Editing a minibinder against a DUF4352 domain-containing protein

The target is a DUF4352 domain-containing protein from Mammaliicoccus sciuri.

Target sequence: MHIARKEISNKIYELVDTVKNDGVEITLVKAEFVKPTDDLNFPPNNGKALKVYFKFKNNNDAQVLIQNDGFSMKVNGENYQEWFGNSDRAVGFSHQLNKDNTGSGYIVYDVPDNDKYTLEMNFMPNIEPTQAKWEINSSSISTVNNTSNKYTVESSDIEQ

Starting binder sequence: NLSPSERYRLKKRVGRAFFRRGIAEFKEELAEVQQELAEAGEGDANQRRLARMQIEELKRRIALFQQKLAALQ

Folding the sequences together gives this model.
């Protein structure tokens, strides 16, 4: 099924939804709140550090590039910047993907506490702009990350 | 051993060092990509496009880190 560009830009996606446009697939895999891992790190200024995980795939013959500047975080219509408090030197990603290659990455945002977060995407991976929005409900984050499992002890330290 | 004010000053010093190092590394990479773009042949249209995208991201990163560094002064 071919989805018109206007329909893609108007649709609101959810966690684990994949946006497919211009031969590129972009999935918002999960989101989690993280804490400073070193007591010499500043906590997020707005109260929460929201880590958003991406997966990418290139179906084009030509190489494409996917980078942080295609994404922005909004809460109640206001933009929030990235958080670097864990001294994460791999701040952001820059993926040159050949045909059929996949990539993954994450961005951490400094956000206030809220029940809903909007990740906006607007970039041109090949020859057409790709515009999309994902709404991330905090309840959806908890549900995905807190399915009780013996193997999630380390995960629960991060999510609890 | 450290007082609250001493710890706060240390946090600022650590943060400034992190952002300064990041800026230096991004500027080095920016110069490399700019050189690659300048040397690219006319038959490398896609590679030139990707290089321009990389340059814009690196410039964005430098500006962001400079803003963060200024906030720690």
């Amino acid at each position: 099924m071919h989805i018109a560009r206007k329909e893609i830009s108007n649709k609101i996606y959810e966690l684990v939804d994949t946006v497919k446009n211009d031969g590129v697939e972009i999935t918002l895999v999960k989101a989690e709140f993280v804490k400073p891992t070193d007591d010499l790190n500043f906590p997020p200024n707005n109260g929460k550090a929201l880590k958003v995980y991406f997966k990418f795939k290139n179906n084009n013959d030509a190489q494409v590039l996917i980078q942080n500047d295609g994404f922005s975080m909004k809460v109640n219509g206001e933009n929030y910047q990235e958080w670097f408090g864990n001294s994460d030197r791999a701040v952001g990603f820059s993926h040159q993907l050949n045909k059929d290659n996949t990539g993954s990455g994450y961005i951490v945002y400094d956000v206030p506490d809220n029940d809903k977060y909007t990740l906006e995407m607007n970039f041109m991976p090949n020859i057409e702009p790709t515009q999309a929005k994902w709404e991330i409900n905090s309840s959806s984050i908890s549900t995905v990350n807190n399915t009780s499992n013996k193997y999630t002890v380390e995960s629960s330290d991060i999510e609890q | 051993n450290l007082s609250p004010s001493e710890r706060y000053r240390l946090k600022k010093r650590v943060g400034r060092a992190f952002f300064r190092r990041g800026i230096a590394e991004f500027k080095e990479e920016l110069a490399e990509v700019q050189q690659e773009l300048a040397e690219a042949g006319e038959g490398d249209a896609n590679q030139r496009r990707l290089a321009r995208m990389q340059i814009e991201e690196l410039k964005r990163r430098i500006a962001l880190f400079q803003q963060k560094l200024a906030a720690l002064q």

All structures and binding effects described here are computed, not measured.

1. With the starting binder as the parent, what follows from F to Y at position 18 and F to L at position 65? The pair is predicted to impair binding severely. In the parent, F18 on the first helix rests against target F84, S87 and D88, while F65 on the second meets target F84 and V91. The variant cannot be placed reliably, so damage to this hydrophobic cluster is only an inference.

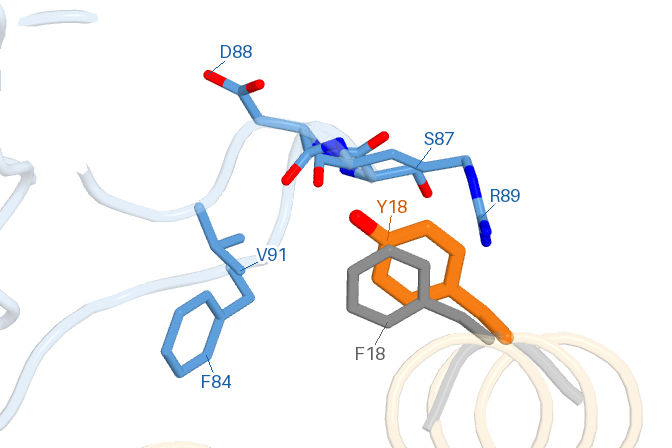
F to Y at position 18 is overlaid on the parent's pose, with the old side chain gray, the new one orange, and target F84, S87, D88, R89 and V91 blue. These views use one predicted model apiece and draw its polar contacts as dashes; the text goes by what most predictions agree on, which may be fewer bonds.

2. How does the binder fare with L to N at position 10 and Q to E at position 54? These edits are computed to be strongly unfavorable. Binder L10 lies against target L40, which the polar N10 only grazes. Binder E54 hydrogen-bonds to target Q96, whereas Q54 leans on target L65. Lost nonpolar contact may outweigh the new bond.

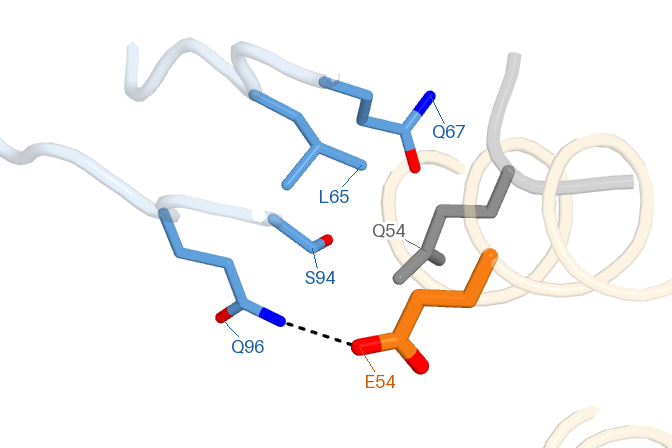
Q to E at position 54 is shown with target L65, Q67, S94 and Q96.

3. What about F to E at position 18 with R to K at position 61? Predicted binding is greatly impaired, and no dependable complex emerges. A carboxylate probably suits target F84 poorly, and the shorter lysine may not reproduce the salt bridge from binder R61 to target E82. Either edit could be responsible.

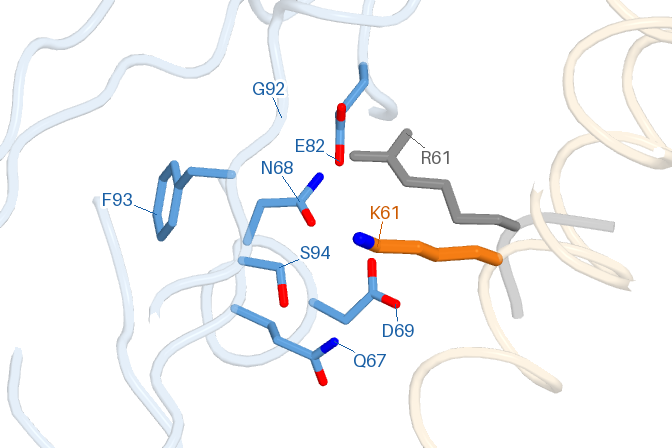
R to K at position 61 is shown with target residues including D69, E82 and F93.

4. What comes of Q to V at position 54 and F to Y at position 65? The computed effect is very unfavorable, with the binder's placement left uncertain. Valine, replacing the glutamine beside target L65, is a poorer helix former, while tyrosine brings a hydroxyl toward the nonpolar target F84 and V91. Both are plausible costs.

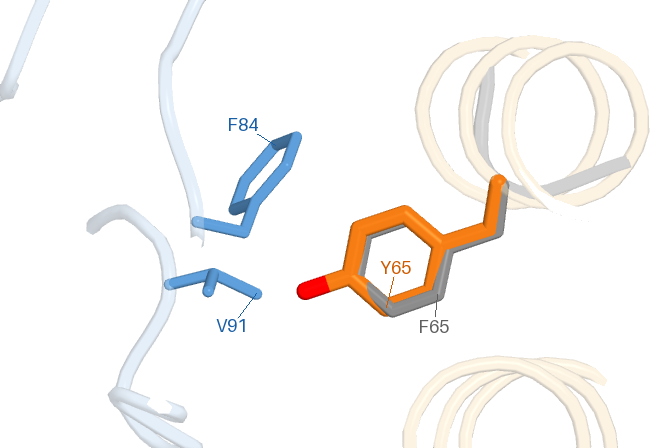
F to Y at position 65 is overlaid on the parent's pose beside target F84 and V91.

5. How do R to M at position 60 and Q to R at position 67 affect binding? They are predicted to impair it. Binder M60 still touches target D69 but cannot form arginine's salt bridge to target E82. Binder positions 67 and 68 also lose their hydrogen bonds to target Q81. Together, these polar losses may explain the decline.

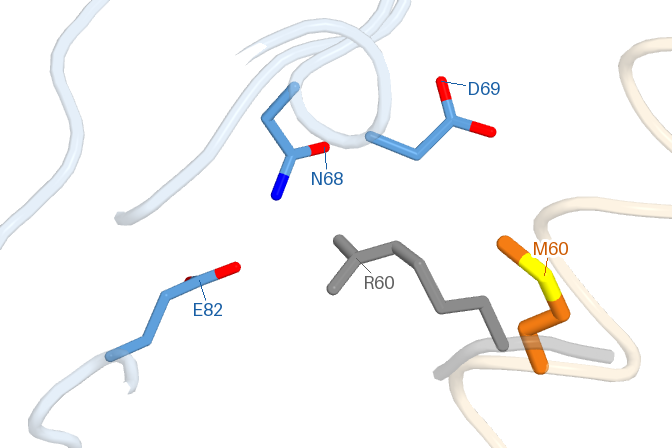
R to M at position 60 appears with target N68, D69 and E82.

6. What does K to R at position 11 do? It is predicted to improve binding, and this variant becomes the parent. Binder K11 lies against target L40 and F42. R11 keeps that packing, extends it to target N41, and hydrogen-bonds to the backbone of target D39 and N41. Its broad guanidinium group seems better suited than lysine's amine to engaging this loop.

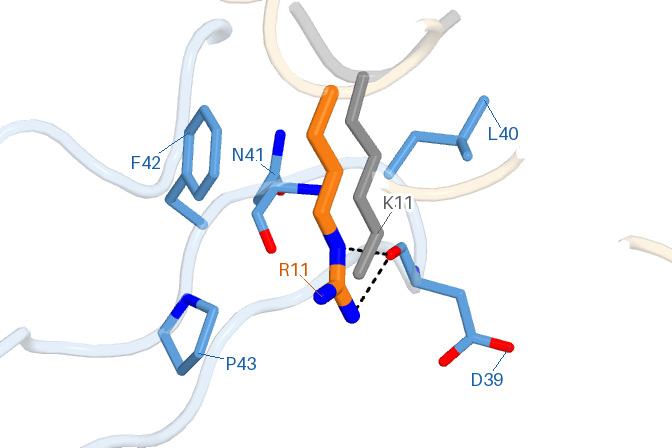
K to R at position 11 appears with target D39 through P43.

7. Does L to I at position 50 matter? The edit is computed to be roughly neutral, so the parent stays. Binder I50 retains leucine's contacts with target Q63 and V64 and adds target L65 and Q96, while binder R60 gains a salt bridge to target E82. Either aliphatic shape apparently fits, and extra contacts need not bring a benefit.

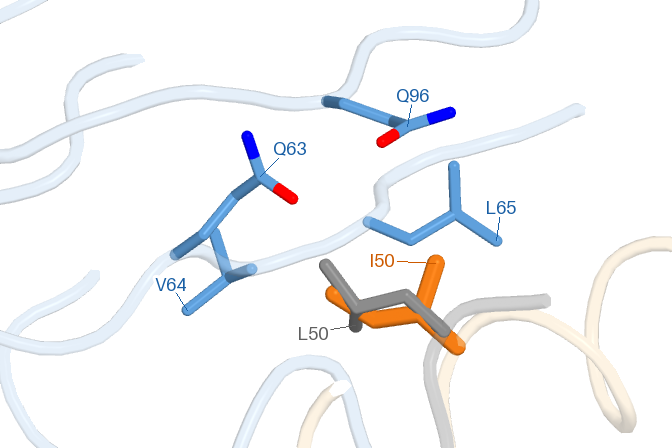
L to I at position 50 is shown with target Q63, V64, L65 and Q96.

8. What if L to I at position 50 comes with R to K at position 11? Predicted binding is about unchanged, and the parent keeps R11. Binder K11 gives up the backbone hydrogen bonds, and binder V14 leaves target L40. Meanwhile, I50 again packs more broadly, and binder R60 and Q67 engage target E82 and Q81, respectively. These gains may offset the losses, although isoleucine alone shows no advantage.

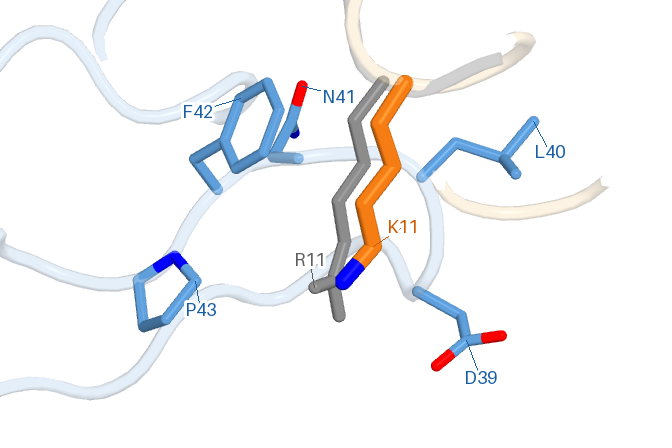
R to K at position 11 is shown with target D39 through P43.

9. What results from F to Y at position 18 and R to P at position 60? The combination is computed to be highly unfavorable and yields no trustworthy pose. Proline cannot keep the salt bridge from binder R60 to target D69 and probably distorts the second helix. Tyrosine may also fit poorly beside target F84 and V91, but its effect is not isolated.

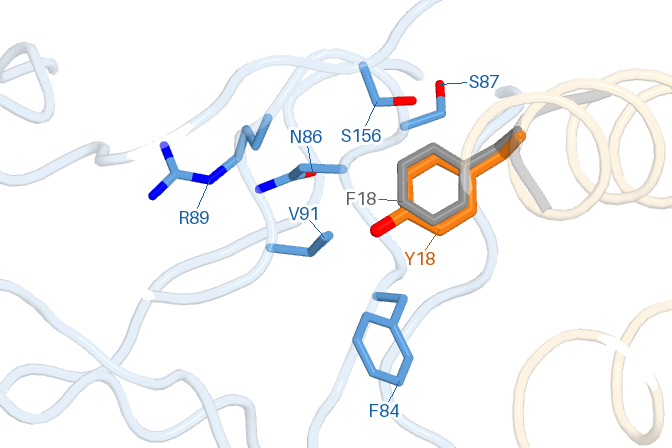
F to Y at position 18 is overlaid on the parent's pose near target F84, S87, R89 and V91.

10. How does F to L at position 65 fare alone? This edit is predicted to impair binding sharply. The parent's F65 sits against target F84 and V91, whereas the variant has no reliable placement. Since leucine is also hydrophobic, the ring's size and flat face probably matter. This edit could by itself account for the first variant's result.

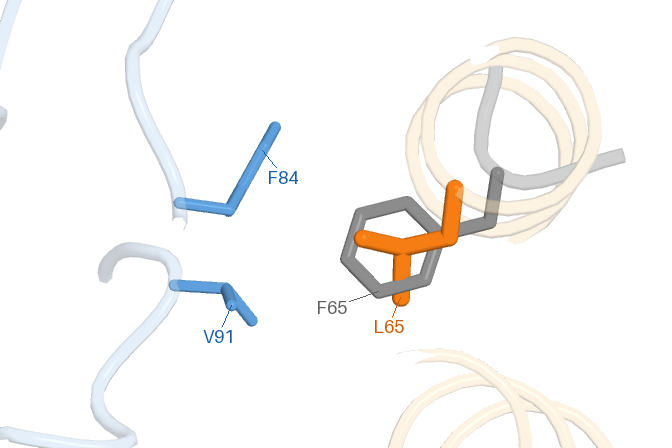
F to L at position 65 appears beside target F84 and V91.

11. What is the effect of R to Q at position 60? Computed binding hardly moves, and the parent is retained. Binder R60 packs against target D69 and forms a salt bridge with it, while Q60 only brushes it. That charge pair therefore appears dispensable.

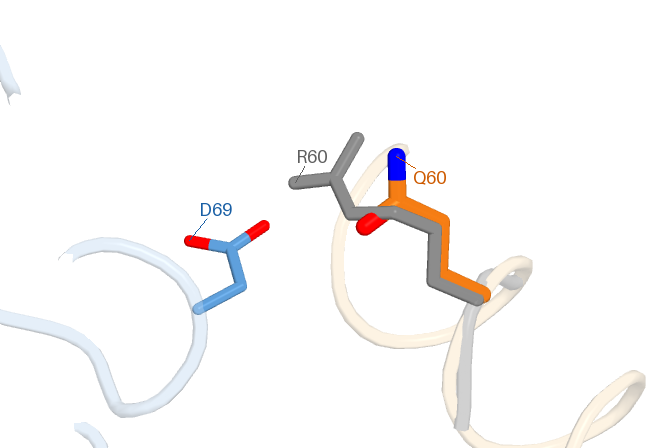
R to Q at position 60 appears beside target D69.

12. And R to T at position 21? The prediction is essentially neutral, and the edit is not kept. Binder R21 has no persistent target contact in this parent, and T21 scarcely reaches target R89. Although binder R60 gains a salt bridge to target E82, position 21 itself seems to contribute little.

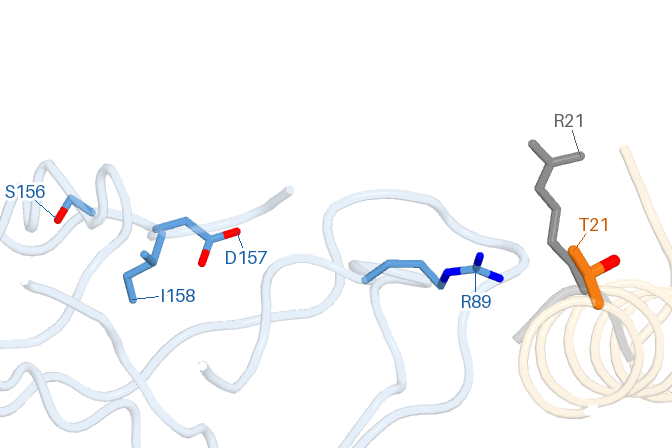
R to T at position 21 is shown with target R89, S156, D157 and I158.

13. What happens with F to W at position 18? It is computed to be strongly unfavorable. Binder W18 keeps phenylalanine's contacts with target F84, S87 and V91 and adds target R89, so the contacts do not explain the result. The bulkier indole may fit only with strain.

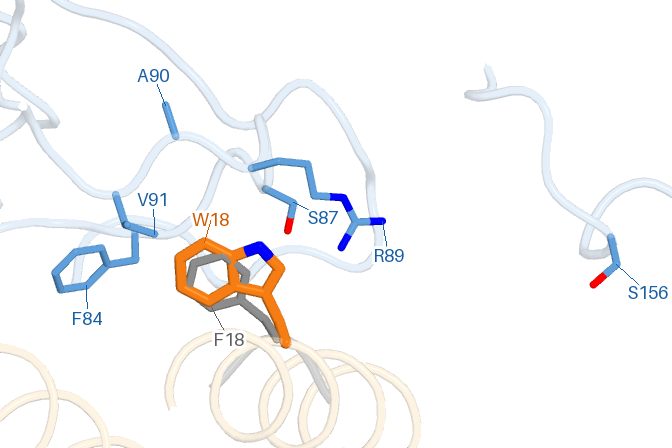
F to W at position 18 is shown with target residues including F84, S87, R89 and V91.

14. How do L to T at position 10 and R to D at position 13 compare with the parent? They are predicted to impair binding greatly. Binder T10 still meets target L40, and neither residue at position 13 holds a target contact. Elsewhere, binder V14 loses target L40, binder L50 loses target V64, and binder N46 loses its hydrogen bond to the target Q63 backbone. Introducing weaker helix formers and reversing a charge may shift how the whole binder sits.

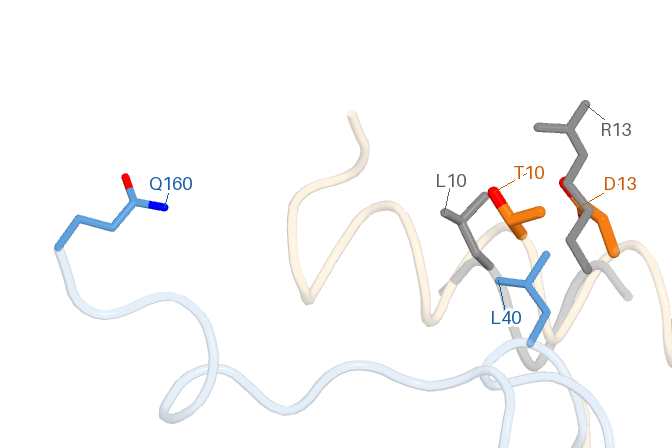
L to T at position 10 and R to D at position 13 appear with target L40 and Q160.

15. What follows from R to Y at position 11 and E to N at position 57? A large impairment of binding is predicted. Binder Y11 keeps the hydrogen bond to the target D39 backbone and reaches target P43, but loses the bond to target N41. Nearby, binder R7 loses its salt bridge to target D39, and binder Y8 and K12 leave target F42. Binder N57 hydrogen-bonds to target D69 but lacks glutamate's bond to target Q67. A loosened hold on the loop is a plausible cause, though the edits are not separated.

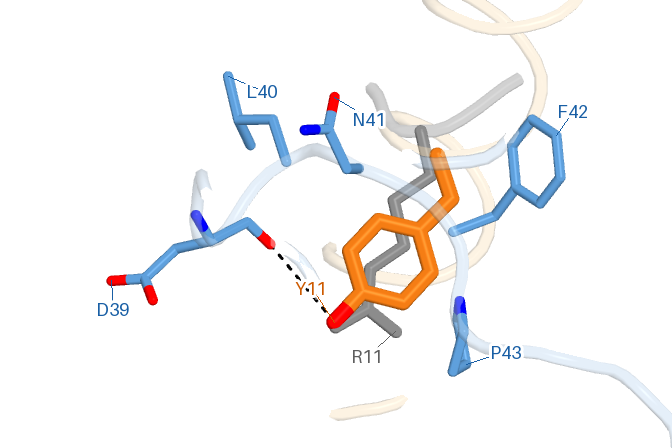
R to Y at position 11 appears with target D39 through P43.

16. What about L to K at position 10 with F to L at position 18? Together they are computed to be about neutral, leaving the parent in place. Binder K10 still packs against target L40, presumably through its methylene groups. Binder L18 keeps target S87 but loses F84 and V91, and binder R11 loses its bond to the target N41 backbone. New contacts near the target's C-terminus may compensate: binder R13 meets target I158, while binder A17 touches target D157 and binder R21 forms a salt bridge with it.

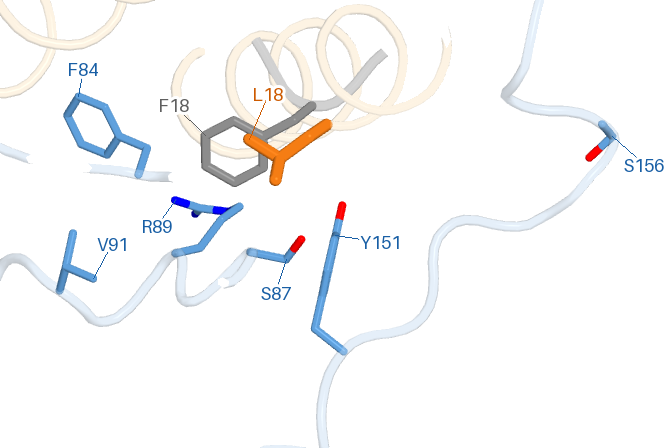
F to L at position 18 is shown with target residues including F84, S87 and V91.

17. What do G to E at position 43 and E to Y at position 57 bring? They are predicted to improve binding, and both pass into the new parent. Binder E57 hydrogen-bonds to target Q67 and the D69 backbone, but holds its negative charge close to that of D69. Y57 packs against target Q67, N68, D69 and S94 and hydrogen-bonds to target N68 and the F93 backbone. Binder Q54 also trades packing against target L65 for hydrogen bonds to target Q67 and S94. Less repulsion and a fuller fit are likely reasons, although position 43, in the binder's loop, could contribute despite having no lasting target contact before or after.

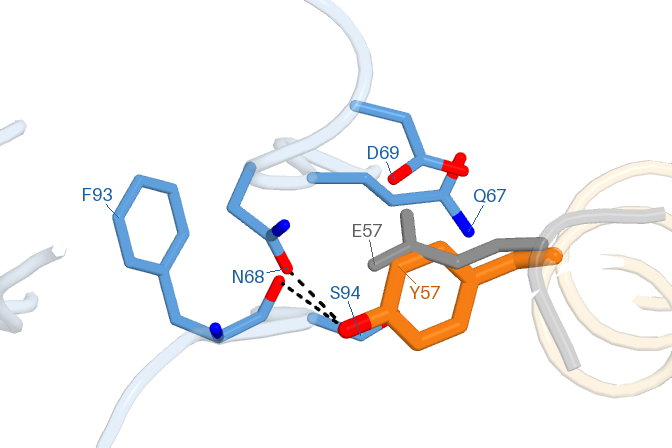
E to Y at position 57 appears with target Q67, N68, D69, F93 and S94.

18. How does Q to K at position 54 fare? Predicted binding stays much the same, so the parent keeps Q54. Binder K54 only skims target L65, Q67 and S94, giving up glutamine's hydrogen bonds. Those bonds apparently add little net benefit.

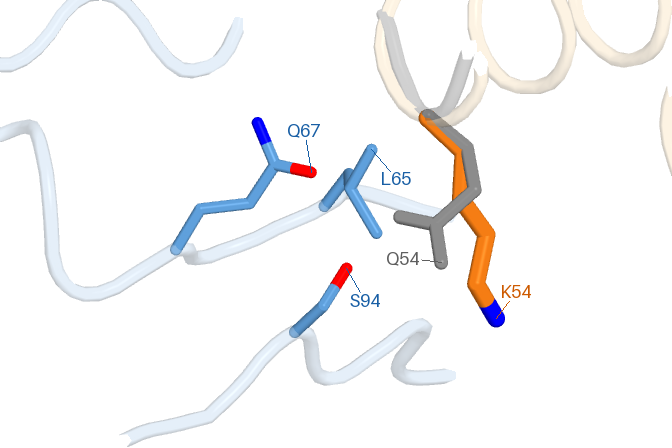
Q to K at position 54 is shown with target L65, Q67 and S94.

The best design overall is variant 17, which is predicted to bind far better than the start, with a confidently modelled interface. It carries K to R at position 11, G to E at position 43 and E to Y at position 57.

Final binder sequence: NLSPSERYRLRKRVGRAFFRRGIAEFKEELAEVQQELAEAGEEDANQRRLARMQIEYLKRRIALFQQKLAALQ

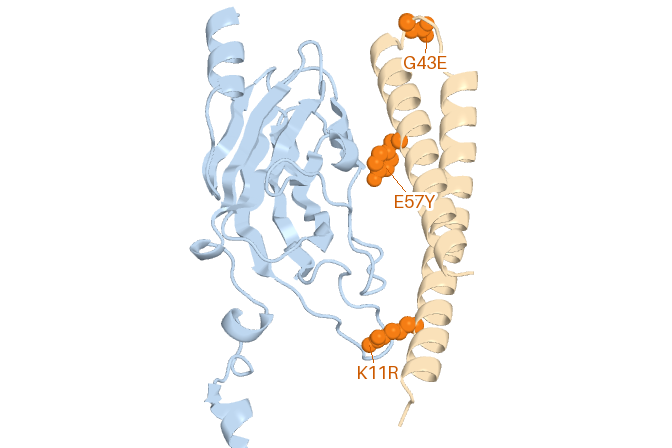
The whole final complex shows the target in pale blue and the binder in pale orange, with side chains that differ from the start as orange spheres.

The predictions favor a binder that grips the target's D39 to F42 loop, covers target F84 and fills the polar surface between target Q67 and S94. At the loop, they favor arginine at binder position 11, which both packs and hydrogen-bonds to backbone, supported by binder R7, Y8 and K12 and probably by an aliphatic stretch at position 10. Around target F84, they favor phenylalanine at binder positions 18 and 65. Beside target D69, they favor an uncharged, hydrogen-bonding tyrosine at binder position 57, tested only together with E43.

Binder positions 21, 50, 54 and 60 are more forgiving, accepting threonine, isoleucine, lysine and glutamine, respectively, with little predicted change. The clearest things to avoid are leucine at position 65 and tryptophan at position 18. Paired edits also argue, less directly, against tyrosine at position 11, 18 or 65, glutamate at position 18, short polar residues at position 10, and proline within the second helix.